The target is ribonuclease P protein component 4 from Methanomicrobiaceae.

Target sequence: MAKRNDRSKQRSLAEERINRLFELAREHSGEDGSFSATCIKHARVLAMKYRIRIKKPYSRYFCRNCNSYLIPGRNAKTRIYRNRVIVTCETCGAIRRYPLPERKNTTEIPKNNAGNVMPKSNAE

Starting minibinder sequence: SEELEEALKEFLEAVQEKGVEKEAKKLAIDLAKSLGVEIDENGDAKEIVRKLFSKLSDKKKKAVLEFFKEYPGDFFEEEN

A model of the two together, with the target as the first chain:
């Protein structure tokens, strides 16, 4: 058994290649959006072939409809509305809505024993 | 430049050796369309790749070669 875990090795290489393709797409997104989109298209092909989940942050940096690498202020509009982040791809018009990150400190709150809670805005 | 041409030559030789011309052709067609390079989709993979490469600045040549290295290397690992 000379070739153990060749599939696992290929998956690890695919993860690195996906990351490199996203970096390539980012580097060229301002100059050549079509080339960037092609890089992302093929990164997604690799991810499907090897059952690799594209994780944050890259999962939010491309349009799932047209594969454009999203740059807020250039080819994507980003705004907050009704407690959601709304991203509009300027290339194809697709809209994605994300929940705002929860900042209620649902994990352990780092408050002091003195009960010191940061006052909200206008605590002047 | 000469290093970029050598890398392209090595890529095309590997494609031919592994017999993955069809996959390399599909990739090159996608890249040509994305970069606005006119190509004959019925042409062979080497001609399409060389045509694409001839239309690129050195910066884009580097990007395309990096793309080929990342993607076709995966093609060439078909033993499992």
């Amino acid at each position: 058994m000379a070739k153990r875990n060749d599939r696992s090795k290929q998956r690890s290489l695919a993860e690195e290649r996906i990351n490199r393709l996203f970096e390539l797409a980012r580097e060229h997104s301002g100059e050549d959006g079509s080339f960037s989109a092609t890089c992302i298209k093929h990164a997604r092909v690799l991810a499907m072939k090897y059952r690799i989940r594209i994780k944050k942050p890259y999962s939010r940096y491309f349009c799932r409809n047209c594969n454009s690498y999203l740059i807020p202020g250039r080819n994507a509009k980003t705004r907050i509305y009704r407690n959601r982040v709304i991203v509009t791809c300027e290339t194809c018009g697709a809209i994605r809505r994300y929940p705002l990150p929860e900042r209620k400190n649902t994990t352990e709150i780092p408050k002091n024993n003195a009960g010191n809670v940061m006052p909200k805005s206008n605590a002047e | 430049s000469e290093e970029l041409e050598e890398a392209l030559k090595e890529f095309l030789e590997a494609v031919q050796e592994k017999g993955v011309e069809k996959e390399a052709k599909k990739l090159a067609i996608d890249l040509a369309k994305s970069l606005g390079v006119e190509i004959d989709e019925n042409g062979d993979a080497k001609e399409i790749v060389r045509k694409l490469f001839s239309k690129l600045s050195d910066k884009k040549k580097k990007a395309v070669l990096e793309f080929f290295k990342e993607y076709p290397g995966d093609f060439f690992e078909e033993e499992n």

All structures and binding outcomes here are computed predictions, and none has been tested by experiment.

## Candidate 1: S34A, E70L

Q: In the starting design, the initial template, binder S34 in helix 2 touches the target's own S34. Binder E70 in helix 4 lies against target R17 and R20, forming a salt bridge with R17. What do S34A and E70L do?

A: The modelled interface improves, and this becomes the template. A34 keeps the serine's contact, while L70 rests on target R20 and L21. Nonpolar contact may be worth more here than the salt bridge, though either mutation could be responsible.

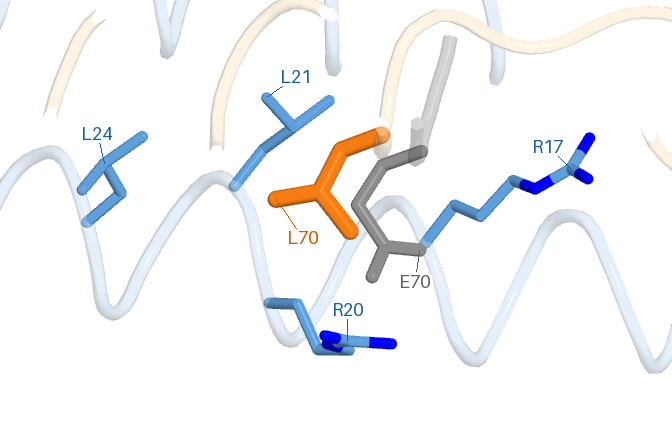
E70L beside target R17, R20, L21 and L24, with the old side chain gray, the new one orange and target residues blue. Only one of the repeated predictions is pictured each time, with dashes for its possible hydrogen bonds; some don't hold up in repeat predictions, and the text doesn't count them.

## Candidate 2: Y71S, D74V

Q: In binder helix 4, Y71 leans on target H42, and D74 has no stable partner. What follows from Y71S and D74V?

A: Predicted binding is improved, and both mutations carry forward. Neither new residue makes a lasting target contact, so the contacts do not explain the gain.

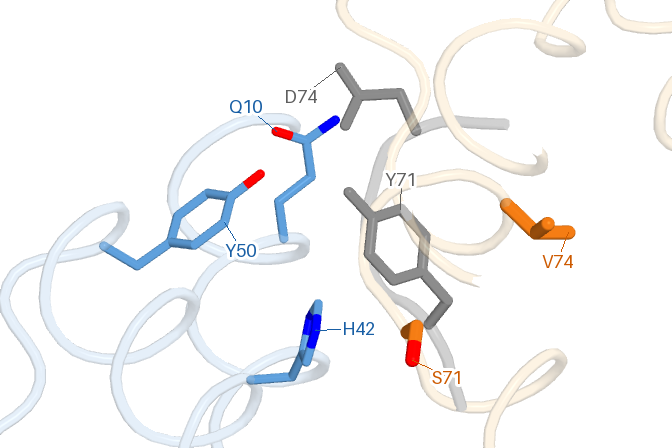
Y71S and D74V with target Q10, H42 and Y50.

## Candidate 3: D30L, F76V

Q: Binder D30 in helix 2 forms a salt bridge with target K41 and a hydrogen bond to H42. Binder F76 in helix 4 touches target Q10 and Y50. How do D30L and F76V fare?

A: Predicted binding is unchanged, so the template stays. L30 meets target T38, and V76 only grazes R17 and Y50. The aspartate's polar bonds appear replaceable.

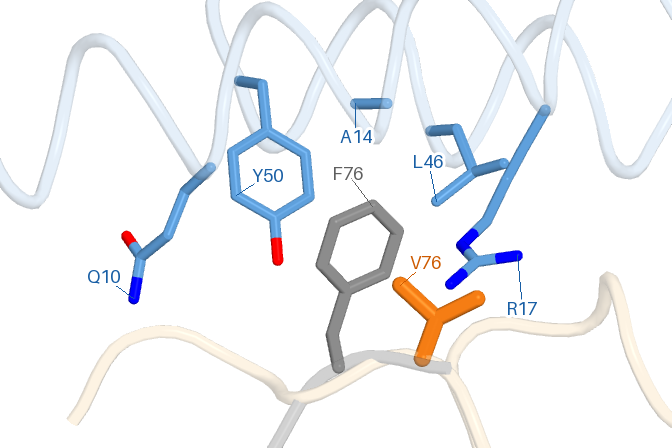
F76V with target Q10, A14, R17, L46 and Y50.

## Candidate 4: A34Q, K59Y, F76Y

Q: Binder A34 touches target S34, binder K59 in helix 4 pairs with target E31, and binder F76 meets target Q10 and Y50. What about A34Q, K59Y and F76Y?

A: Predicted affinity decreases sharply, and the candidate is dropped. Q34 makes a backbone hydrogen bond with target S34, Y59 trades the salt bridge for contact with H28, and Y76 merely brushes K49. Binder D30 also loses its bond to target H42. A larger residue 34 may disturb helix 2, but the three effects cannot be separated.

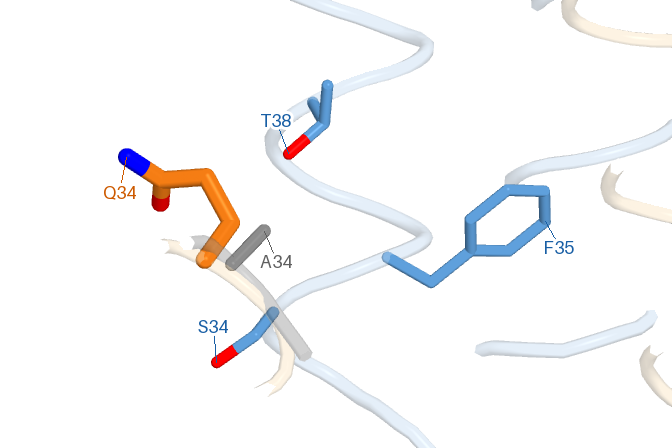
A34Q with target S34, F35 and T38.

## Candidate 5: A63L, F75L

Q: In binder helix 4, A63 sits against target H28 and F35, and F75 covers target L13, A14 and R17. Do A63L and F75L suit these spots?

A: The modelled interface deteriorates, and neither mutation is kept. L63 has the same partners as alanine, L75 loses hold of the target, and the binder shifts position. Crowding at 63 or loss of the ring at 75 could be the cause.

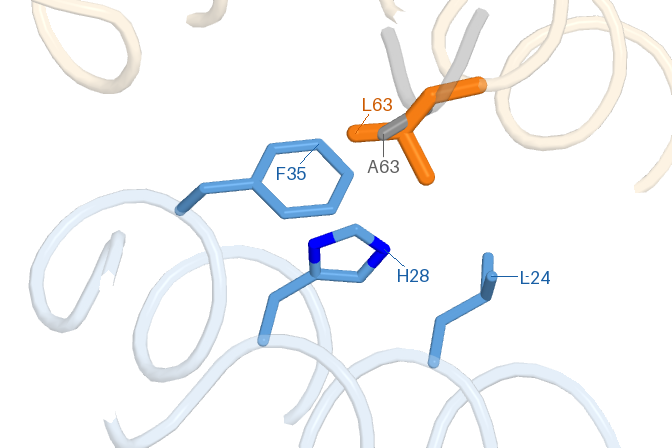
A63L with target L24, H28 and F35.

## Candidate 6: E66L, F67Q

Q: In binder helix 4, E66 pairs with target R20 and touches L24. Binder F67 contacts target L21, F35, T38, C39 and H42. What is expected of E66L and F67Q?

A: The pair is expected to hurt, so the template stands. L66 keeps target L24 but cannot form the salt bridge. Q67 hydrogen-bonds to target T38 and H42 while leaving L21 and F35. An amide may be a poor match for this partly hydrophobic patch, and the lost charge pair may also matter.

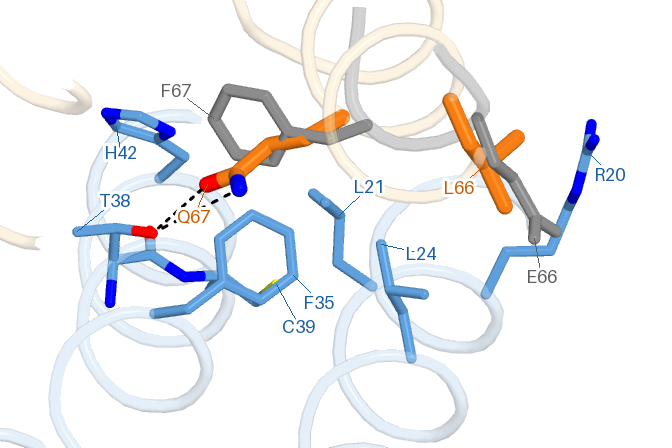
F67Q and E66L with target R20, L21, L24, F35, T38, C39 and H42.

## Candidate 7: F67A, P72V

Q: Binder F67 spans that same patch, and binder P72, further along helix 4, touches target L46. What happens with F67A and P72V?

A: Predicted affinity increases greatly, making this the template. A67 touches only target F35, and V72 has no settled contact. However, binder V64 now meets target F35, and binder V74 reaches target L13 and A14. Removing a bulky ring, a helix-disrupting proline or both may let helix 4 seat better.

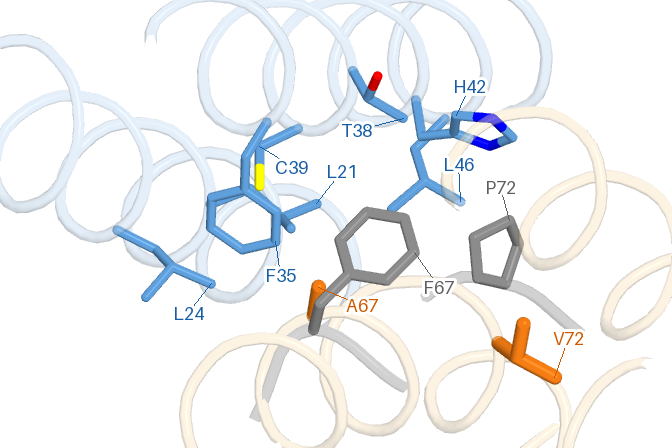
F67A and P72V with target L21, L24, F35, T38, C39, H42 and L46.

## Candidate 8: K26E, K33R, N80Q

Q: In binder helix 2, K26 grazes target H42, while K33 and the terminal N80 have no regular target partner. Do K26E, K33R and N80Q matter?

A: The modelled interface is about the same, and the template is retained. E26 still just brushes target H42, and the other two stay free. These positions seem too peripheral for even a charge reversal to register.

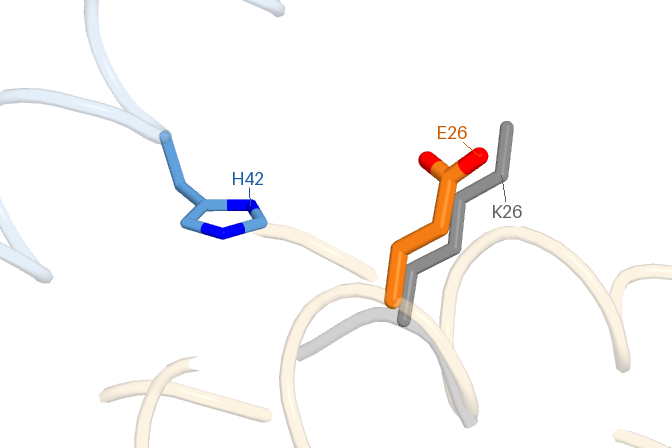
K26E with target H42.

## Candidate 9: L27N, D30Y

Q: In binder helix 2, L27 rests against target H42, and D30 bonds to target K41 and H42. What comes of L27N and D30Y?

A: Predicted binding is greatly reduced, and both are discarded. N27 hardly reaches target H42, while Y30 lies across T38, K41 and H42 without the polar bonds. Candidate 3 tolerates losing those bonds, so the missing leucine or the tyrosine's bulk is the likelier cause.

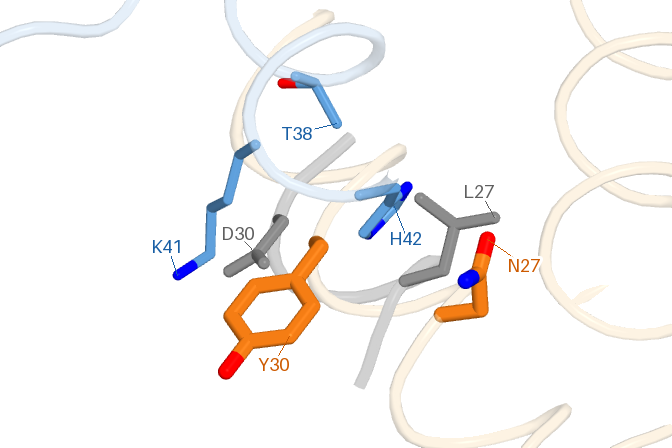
D30Y and L27N with target T38, K41 and H42.

## Candidate 10: L35Y, K55Q, S71Y

Q: Binder L35 in helix 2 skims target D32 and F35, and binder K55 in helix 3 has no stable target contact. Binder S71 lightly touches target L21, H42 and L46. How do L35Y, K55Q and S71Y perform?

A: The modelled interface improves, and all three enter the template. Y35 touches and hydrogen-bonds to target D32, Q55 remains free, and Y71 lies against target H42, V45 and L46. Both tyrosines plausibly help by reaching further. Y71 restores the residue removed in candidate 2, suggesting that its value depends on its neighbours or that D74V drives that earlier gain.

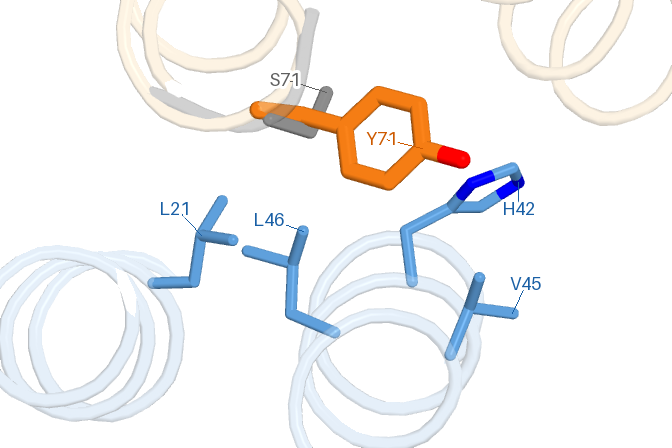
S71Y with target L21, H42, V45 and L46.

## Candidate 11: L27S, D30V, A34Y

Q: Along binder helix 2, L27 touches target H42, D30 engages target K41 and H42, and A34 meets target S34. What do L27S, D30V and A34Y bring?

A: Predicted affinity decreases, so the template remains. S27 hydrogen-bonds to target H42, V30 touches K41 and H42, and Y34 spreads over S34, A37 and T38. Binder L31 loses target F35. As in candidates 9 and 4, a polar residue 27 or a large residue 34 is suspect, though neither is tested alone.

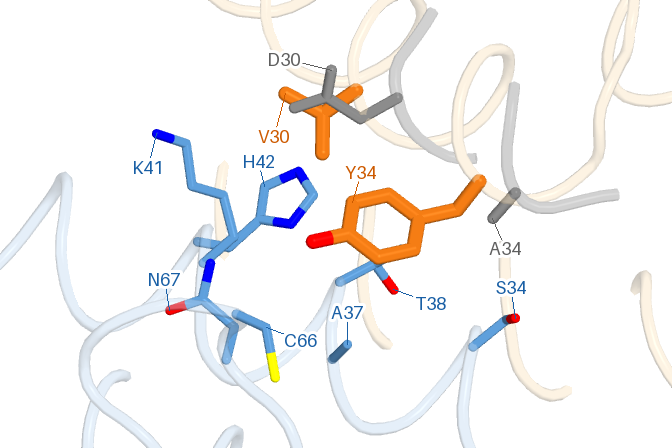
A34Y and D30V with target S34, A37, T38, K41, H42, C66 and N67.

## Candidate 12: K26A, G73M, F75Y

Q: Binder K26 grazes target H42. In binder helix 4, G73 skims target L13 and R17, and F75 now lies on target L46 and K49. What about K26A, G73M and F75Y?

A: Predicted binding is unchanged, and none is adopted. A26 and M73 remain marginal, while Y75 keeps the phenylalanine's partners. Either aromatic ring appears to serve at 75.

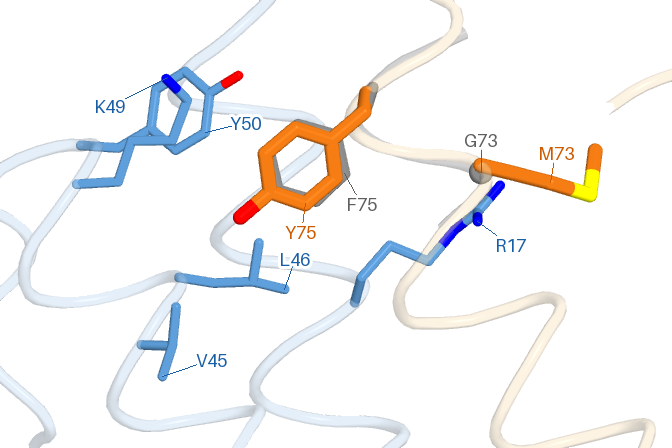
F75Y and G73M with target R17, V45, L46, K49 and Y50.

## Candidate 13: K26R, A67D, E77N

Q: Binder K26 brushes target H42, and binder A67 touches target F35. Binder E77 in helix 4 contacts target L13 and makes a backbone hydrogen bond with Q10. How do K26R, A67D and E77N fare?

A: They are expected to hurt badly and are not kept. No reliable binding arrangement emerges, so there are no new contacts to read. Since position 26 tolerates other changes, a plausible culprit is A67D, which would bury a charge beside target F35.

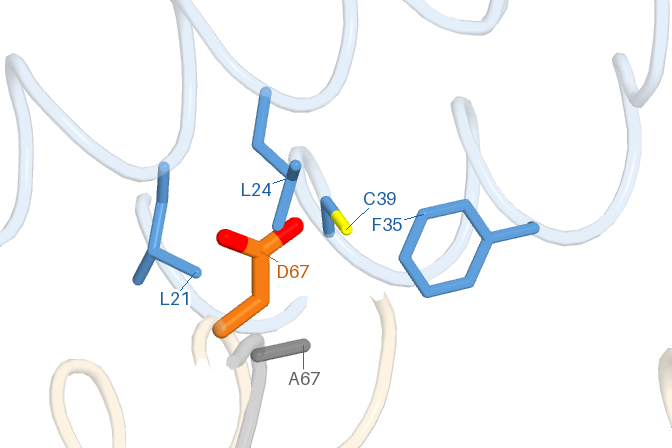
A67D laid onto the template's pose, with target L21, L24, F35 and C39.

## Candidate 14: A63S, E77A

Q: Binder A63 touches target F35, and binder E77 meets target Q10 and L13. What is the effect of A63S and E77A?

A: Predicted affinity holds steady, as does the template. S63 keeps target F35 and hydrogen-bonds to H28, while A77 scarcely reaches Q10. The salt bridge from binder K59 to target E31 disappears. Serine probably fits because it is small, and the glutamate at 77 seems dispensable.

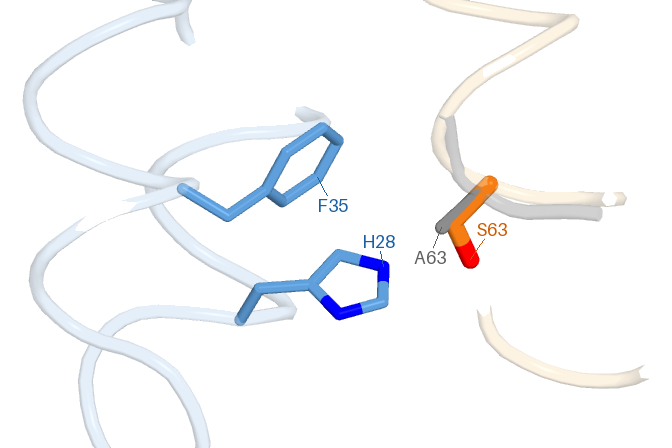
A63S with target H28 and F35.

## Candidate 15: A67V, G73A

Q: Binder A67 sits against target F35, and binder G73 skims target L13 and R17. What follows when A67V and G73A enlarge both a little?

A: The modelled interface deteriorates, and the candidate is set aside. V67 adds contact with target C39, while A73 remains marginal. Because candidate 12 tolerates methionine at 73, valine is the likelier problem. Its branched side chain may hold helix 4 away from the target.

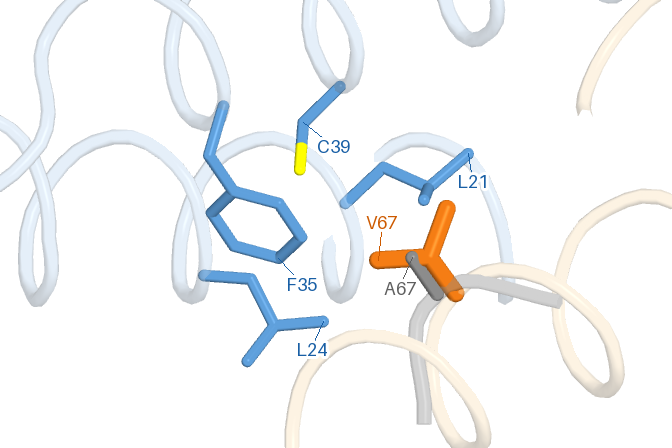
A67V with target L21, L24, F35 and C39.

## Candidate 16: D30N, V74Q

Q: Binder D30 bonds to target K41 and H42, and binder V74 nestles among target A14, R17, L46 and Y50. What do D30N and V74Q do?

A: Predicted binding is unchanged, so neither carries forward. N30 keeps only the bond to target H42. Q74 retains valine's partners and hydrogen-bonds to target R17 and the backbone of Q10 and A14. Binder K69 and L70 lose their links to target R17, so gains and losses may cancel.

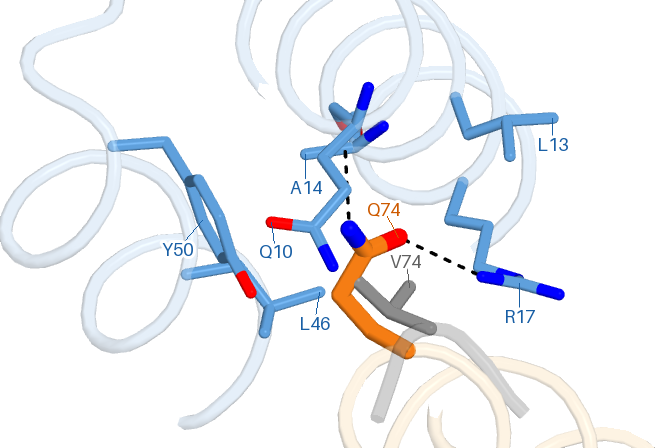
V74Q with target Q10, L13, A14, R17, L46 and Y50.

## Candidate 17: E77Y, N80E

Q: Binder E77 contacts target Q10 and L13, while binder N80 has no steady partner. What comes of E77Y and N80E?

A: The modelled interface neither gains nor loses, and the template stays. Y77 keeps target L13 without the bond to Q10, E80 stays free, and binder K59 again loses target E31. These polar links appear to add little.

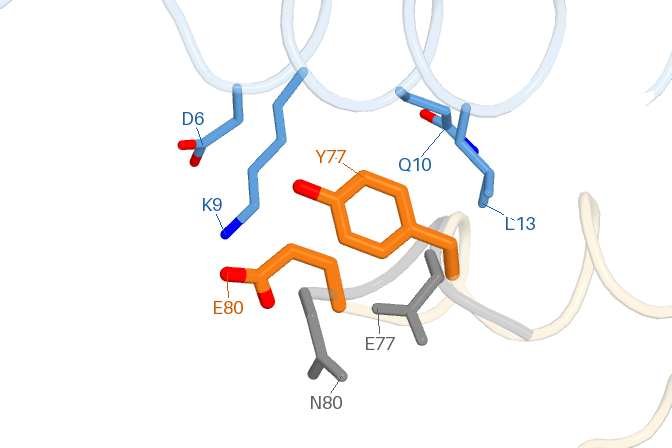
E77Y and N80E with target D6, K9, Q10 and L13.

## What the predictions favor

The best design overall is candidate 10, with a confidently modelled interface and far better predicted binding than the start. It carries S34A, L35Y, K55Q, F67A, E70L, P72V and D74V.

Final sequence: SEELEEALKEFLEAVQEKGVEKEAKKLAIDLAKAYGVEIDENGDAKEIVRKLFSQLSDKKKKAVLEAFKLYVGVFFEEEN

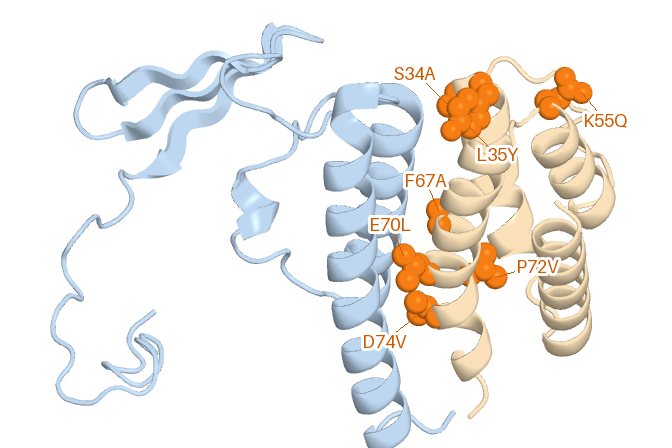
The final complex, with the target pale blue, the binder pale orange and side chains that differ from the start as orange spheres.

Binder helices 2 and 4 carry the interface. Because mutations come in groups, the preferences at single positions are inferences.

In helix 4, the predictions favor small residues facing target F35: alanine at 67, and alanine or serine at 63, with V64 alongside. They also favor leucine at 70 against target R17, R20 and L21, and tyrosine at 71 over H42, V45 and L46. Valine or glutamine suits 74, between target A14 and Y50, and an aromatic ring suits 75, near L46 and K49. Valine is preferred to proline at 72, at least together with A67.

In helix 2, they favor leucine at 27 against target H42, alanine at 34 and tyrosine at 35 reaching target D32, with binder L31 resting on target F35 and T38. Binder positions 26, 77 and 80 are permissive, and the salt bridges from binder D30 and K59 seem optional.

The changes to avoid are bulk at binder positions 34 and 63, small polar residues at 27, and anything larger than alanine at 67, especially a charged side chain.